Designing a minibinder against a Peribacillus MEDS domain protein

The chemical problem at this site is that charged and greasy side chains sit close together. The target, a MEDS domain-containing protein from Peribacillus, presents acids and arginines alongside aromatic and sulfur-containing residues, and a 65-residue binder has to accommodate both kinds. The structures and binding changes described here all come from computation, and none has been checked by experiment.

The target sequence is: MSEDQIGTKTEWMKQTNGGHIFYNFHELNGYFKNAITYIKTAFEQGDEVLFIENERLWSSLKEKLVMCLSTAQLRKVCYINNFDFYCMNGDFESATILAYFNKTQDDFTKKNSSFRTWAHVEWGCQEDIDIKISEYERIVDVTLCKSGLISVCAYDACRVSPTLEAILKRFHNFLLYDNERLIHSKEYSGF

The starting binder is: MTLKEYIKEKFKEKGLKVYDFRAYPLPDEPGKYYFKFQVYDKNDKLVKEYWIPRITKEEAIKLVE

On the target, E55, R56, S59, F83, D84, C87 and R159 lie in helices, N81 is in a strand, and N54, M88, G90, W123 and G124 are in loops. The binder faces them with four strands and their connecting loops. Each variant is made from the best design so far and compared with it.

We begin with Y40R, on the binder's third strand, where the tyrosine lies against the target's R56 and hydrogen-bonds to it. If I had to sum up the prediction briefly, it'd be much worse. The model finds no reliable way to seat this variant. A likely reason is that a positive charge now faces another positive charge, in place of a ring and hydroxyl that suit arginine well.

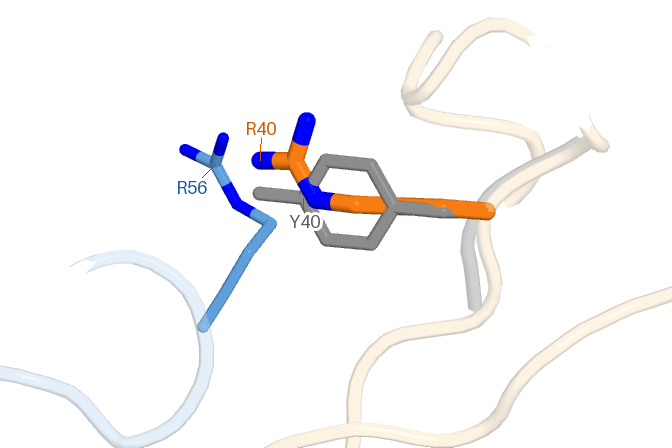
Y40R near the target's R56, with the old side chain in gray, the new one in orange and target residues in blue. Throughout, dashed lines are the polar contacts of just the one model drawn; the text follows the consensus of the predictions, so the two can differ.

D44W changes a binder loop residue that forms a salt bridge with the same R56. What is modeled here appears to impair binding severely, and the binder's placement becomes uncertain. Tryptophan can stack on arginine, but it cannot supply the opposite charge, and its bulk may fit this loop poorly.

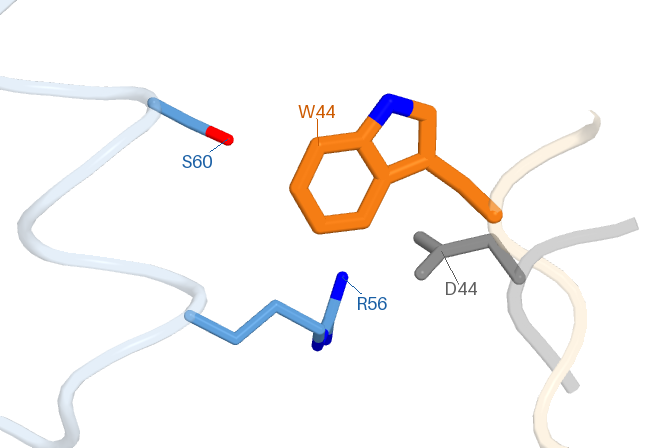
D44W with the target's R56 and S60.

D20L+R22E changes two polar binder residues. D20, in a loop, touches the target's N54, E55 and F83 and hydrogen-bonds to N81 and the E55 backbone, while its own backbone bonds to E55. R22, on the second strand, hydrogen-bonds to N81 and forms a salt bridge with D84. When it comes to this pair, predicted binding gets far worse, with no dependable complex to inspect. Leucine has no side-chain hydrogen bonds to offer and glutamate would probably repel D84, so either edit could be responsible.

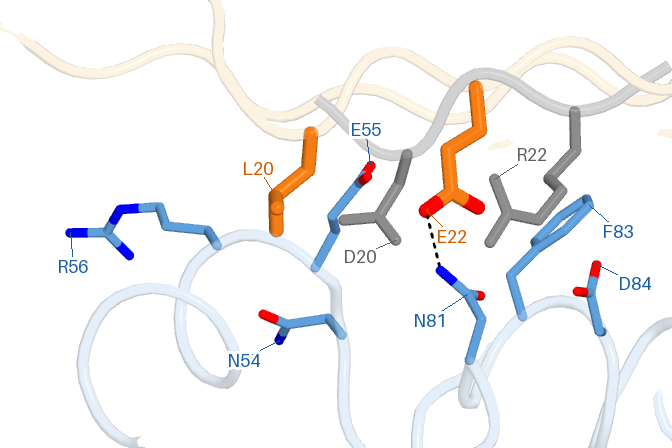
D20L+R22E with the target's N54, E55, R56, N81, F83 and D84.

Y34Q+Y40W replaces two tyrosines on the third strand. Y34 rests on the target's N89 and G90, and Y40 is the partner of R56. Binding is evaluated computationally for the pair, which hurts it badly and leaves the docking unresolved. Tryptophan may be unable to reproduce the hydrogen bond from Y40, but I can't separate that from the loss of the ring at 34.

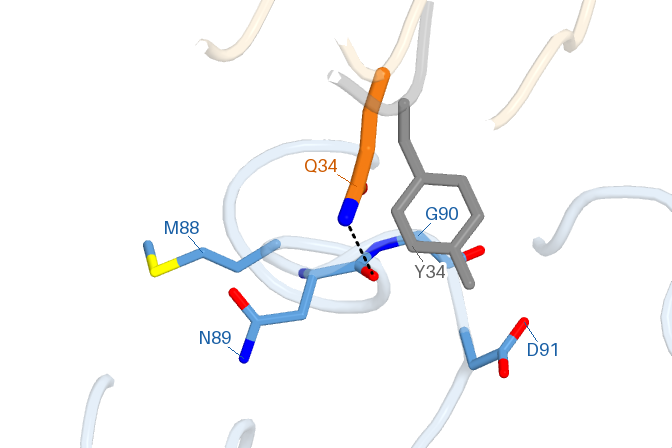
Y34Q with the target's M88, N89, G90 and D91.

Y19A trims a tyrosine on the binder's first strand that leans on the target's R56. When you put it into the binder, predicted affinity falls sharply, and no trustworthy arrangement emerges. A methyl group is presumably too small to cover the arginine as the ring does.

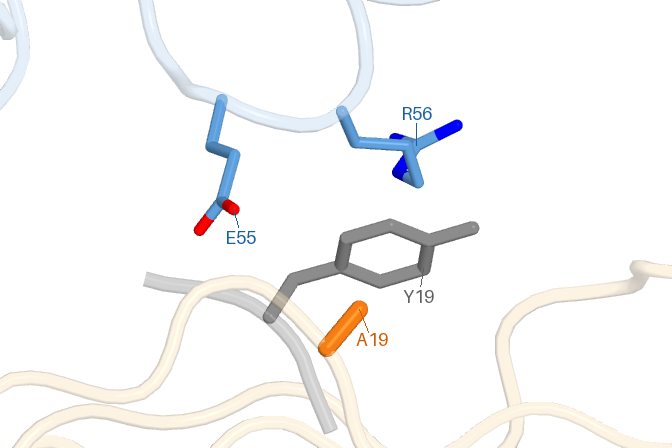
Y19A with the target's E55 and R56.

Y19Q swaps that same ring beside R56 for a flexible amide. Summed up, the forecast is far worse, again without a convincing complex. Since glutamine has more reach than alanine and still does poorly, the position seems to need a broad aromatic face.

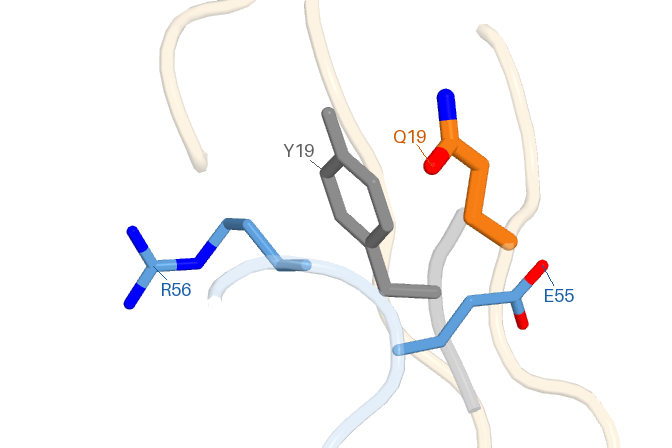
Y19Q with the target's E55 and R56.

D20A+Y34A removes both the aspartate that bonds to the target's E55 and N81 and the ring resting on N89 and G90. This combination appears to weaken modeled binding greatly, and the binder has no well-defined position. I suspect the lost hydrogen bonds, although the two edits are not separated here.

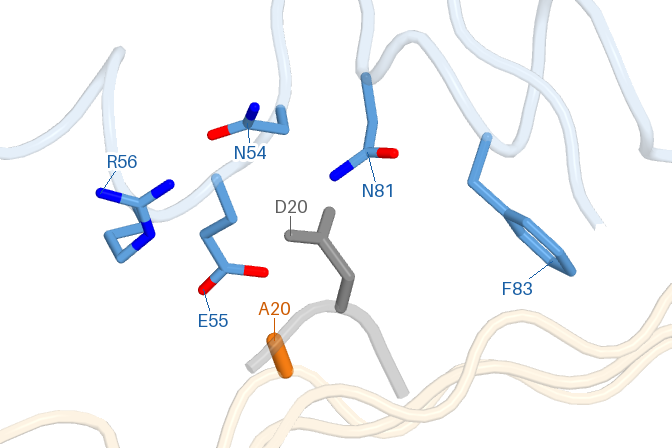
D20A with the target's N54, E55, R56, N81 and F83.

Y19W puts a larger ring system where tyrosine touches the target's R56. With this edit, predicted binding gets better. W19 keeps the R56 contact and also reaches E55 and S59, so the indole probably helps by covering more of that helix while still offering arginine an aromatic face. This variant becomes the best design so far, and W19 is carried forward.

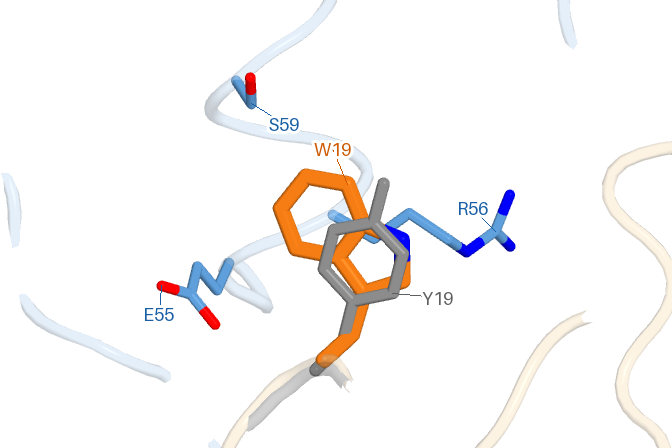
Y19W with the target's E55, R56 and S59.

Y24M is on the second strand. The tyrosine sits against the target's D84 and M88, and hydrogen-bonds to the D84 side chain and the backbone of F83 and D84. In the computed evaluation, the edit hurts binding a great deal. M24 touches F83, D84, C87 and M88, and the binder's R22 and Y34 pick up contacts in that area too. However, the tyrosine's hydrogen bonds are gone, R22 loses its bond to N81 and its close fit against D84, and D20 leaves F83. Extra nonpolar contact apparently cannot pay for disturbing this polar network, so Y24 stays.

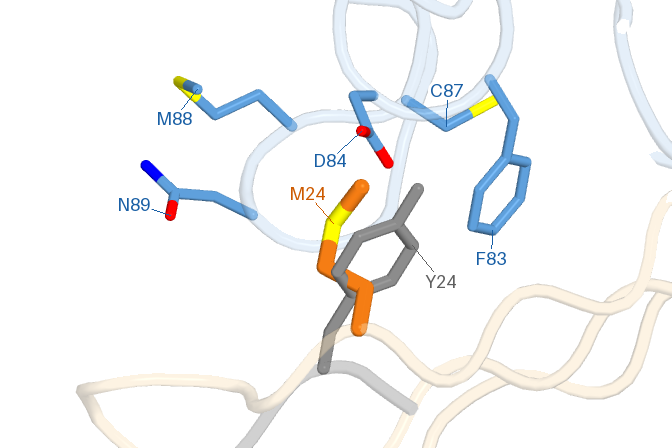
Y24M with the target's F83, D84, C87, M88 and N89.

K8E+Y34M combines a charge reversal in the binder's first helix, where K8 has no consistent target contact, with a change to Y34, which now touches just G90. When you put these in, predicted affinity holds about level. E8 is likewise out of steady contact, and M34 still meets G90, suggesting that this contact doesn't require a ring. Neither edit is kept.

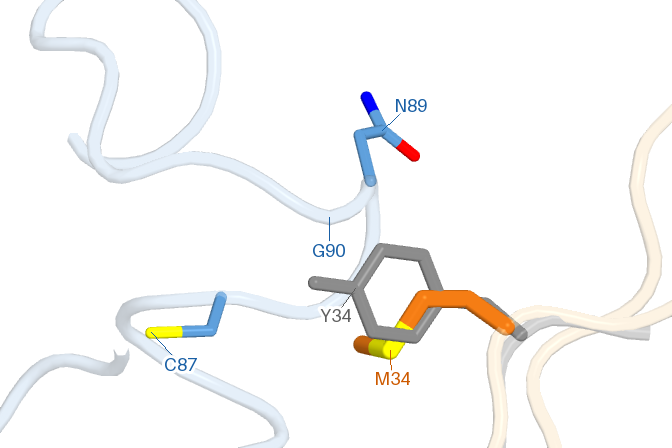
Y34M with the target's C87, N89 and G90.

W19Y+Y34H restores tyrosine where tryptophan spans the target's E55, R56 and S59, and replaces the tyrosine on G90. My short version of the prediction is much worse. Y19 touches E55 and R56 but misses S59, while H34 keeps G90. The smaller footprint at 19 is a plausible cause, though this variant alone can't establish it.

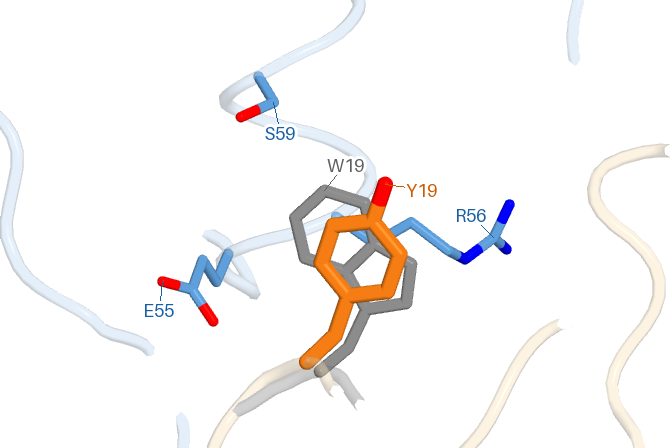
W19Y with the target's E55, R56 and S59.

K36I+W51F edits the third and fourth strands. K36 lies against the target's F83, and W51 at this stage touches F83, C87, W123 and G124. What is modeled in this case appears to enhance binding. I36 stays on F83, and F51 retains F83, W123 and G124 while giving up C87. Isoleucine may suit the phenyl ring better than a charged lysine, and phenylalanine may fit more comfortably than tryptophan, but the credit belongs to the pair. Both edits join W19 in the best design so far.

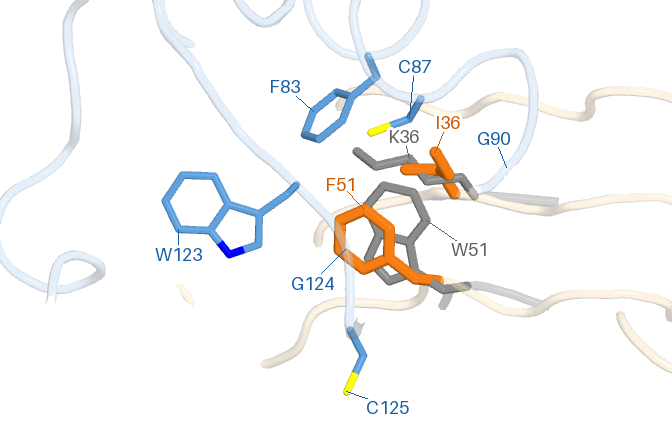
K36I+W51F with the target's F83, C87, G90, W123, G124 and C125.

R22L replaces the arginine that hydrogen-bonds to the target's N81 and pairs with D84. Here, predicted binding gets worse. L22 touches F83 and D84 but can make neither polar interaction, and the binder's Y24 loses its bonds to the F83 and D84 backbone. Y34 gains a bond to the G90 backbone, which is apparently not enough. Since changing either R22 or Y24 disturbs the other, I read them as a cooperating unit.

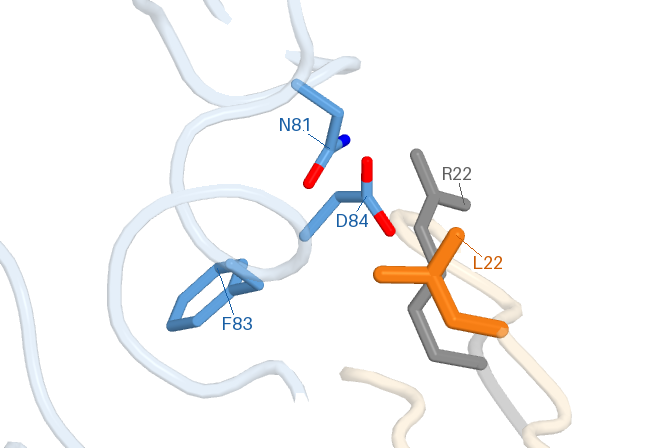
R22L with the target's N81, F83 and D84.

Y34H by itself changes the ring resting on the target's G90. The calculation finds that it neither helps nor hurts binding appreciably. H34 keeps that contact, as methionine does. Glycine has no side chain to fit around, which may explain the latitude. The design retains Y34.

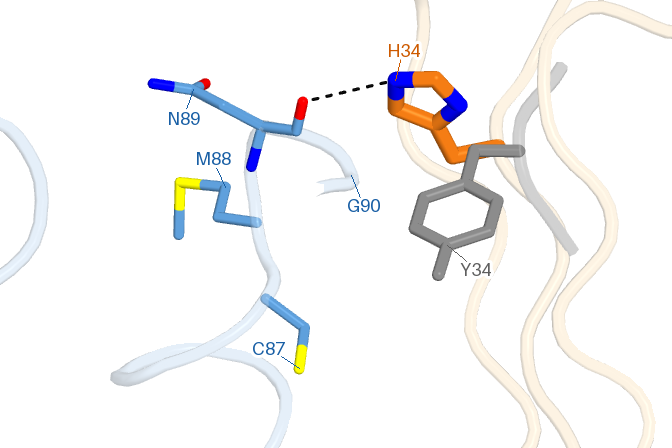
Y34H with the target's C87, M88, N89 and G90.

W19Y+Y34H returns, now alongside I36 and F51, again replacing the tryptophan on the target's E55, R56 and S59 and the tyrosine on G90. When you put the pair into this binder, predicted affinity falls. H34 still meets G90, but Y19 reaches only R56. Because Y34H alone is about neutral in the same design, the loss points to W19Y, probably through reduced coverage of the helix.

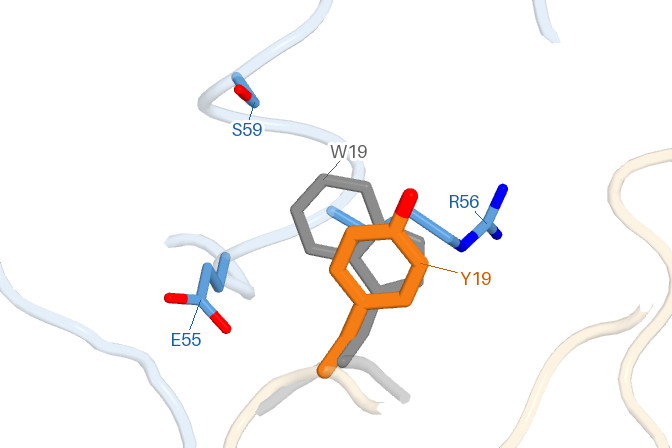
W19Y in the design carrying I36 and F51, with the target's E55, R56 and S59.

D20R+Q38G alters the aspartate bonded to the target's E55 and N81, along with a third-strand glutamine that touches F83. If I had to sum up the expected binding, it'd be far worse. The model cannot place this variant with any certainty. D20 sits near the like charge of E55, so arginine looks attractive on paper, but it may be too long to reproduce the aspartate's hydrogen bonds. Glycine also removes the side chain that meets F83 and can destabilize a strand, so the cause remains open.

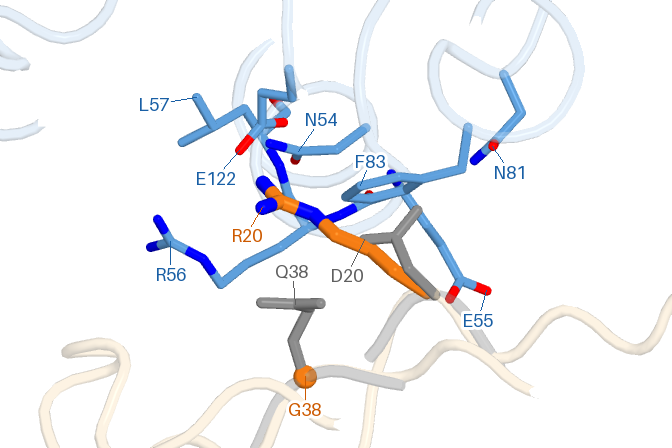
D20R+Q38G laid onto the earlier design's pose, with the target's N54, E55, R56, L57, N81, F83 and E122.

W19Y+Y40F changes both binder rings around the target's R56, where W19 also covers E55 and S59 and Y40 supplies a hydrogen bond. As modeled, this appears to impair binding. Both new rings touch R56, but Y19 misses E55 and S59, F40 has no hydroxyl to bond with, and the binder's D44 loses its salt bridge. The hydroxyl may help hold R56 in position for D44, although W19Y could account for the decline by itself.

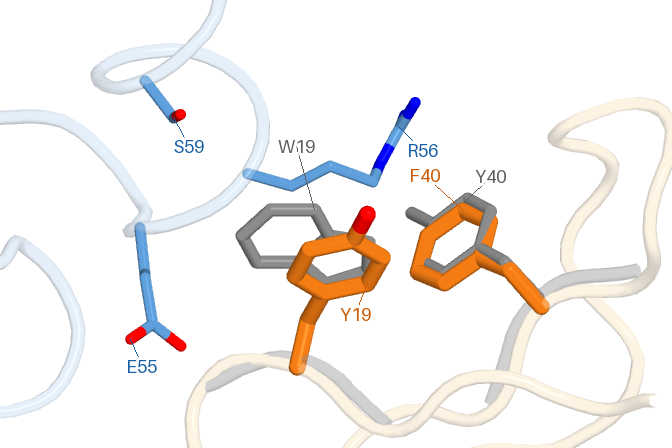
W19Y+Y40F with the target's E55, R56 and S59.

W19Y+F51W restores two starting residues, replacing the tryptophan on the target's E55, R56 and S59 and the phenylalanine on F83, W123 and G124. When it comes to this combination, predicted binding gets worse. W51 adds C87 back to its contacts, while Y19 again touches only R56. Regaining C87 doesn't appear to offset the loss at 19, and the separate effect of F51W is unknown.

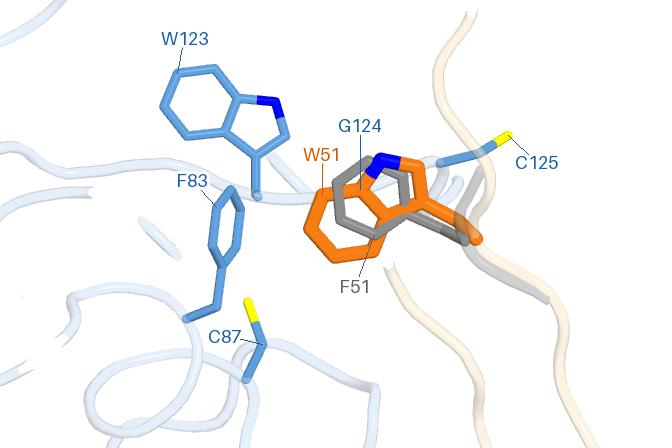
F51W with the target's F83, C87, W123, G124 and C125.

The best design overall carries Y19W+K36I+W51F. It is predicted to bind far better than the start, and its interface is modeled with confidence.

Its sequence is: MTLKEYIKEKFKEKGLKVWDFRAYPLPDEPGKYYFIFQVYDKNDKLVKEYFIPRITKEEAIKLVE

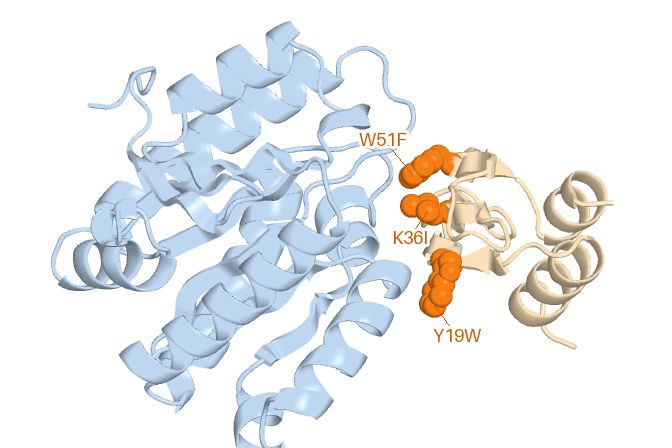
The final complex, with the target in pale blue, the binder in pale orange and side chains that differ from the start as orange spheres.

For this target, the predictions favor surrounding R56 with aromatic faces and an opposite charge. That means tryptophan at binder position 19, broad enough to reach E55 and S59, with tyrosine at 40 and aspartate at 44. They also favor keeping the polar network that D20, R22 and Y24 make with the target's E55, N81, D84 and nearby backbone, though D20 is only ever changed together with another residue.

Around the target's F83, W123 and G124, the favored choice is the nonpolar pair I36 and F51, with the binder's Q38 also touching F83. The binder's E49 forms a salt bridge with the target's R159, but its contribution is untested. Position 34 is more forgiving, with tyrosine, histidine and apparently methionine all serving against G90. The changes the predictions argue against are a positive charge at 40, a small or nonaromatic residue at 19, a bulky neutral replacement for D44, and trading the hydrogen bonds of R22 or Y24 for greasy contact.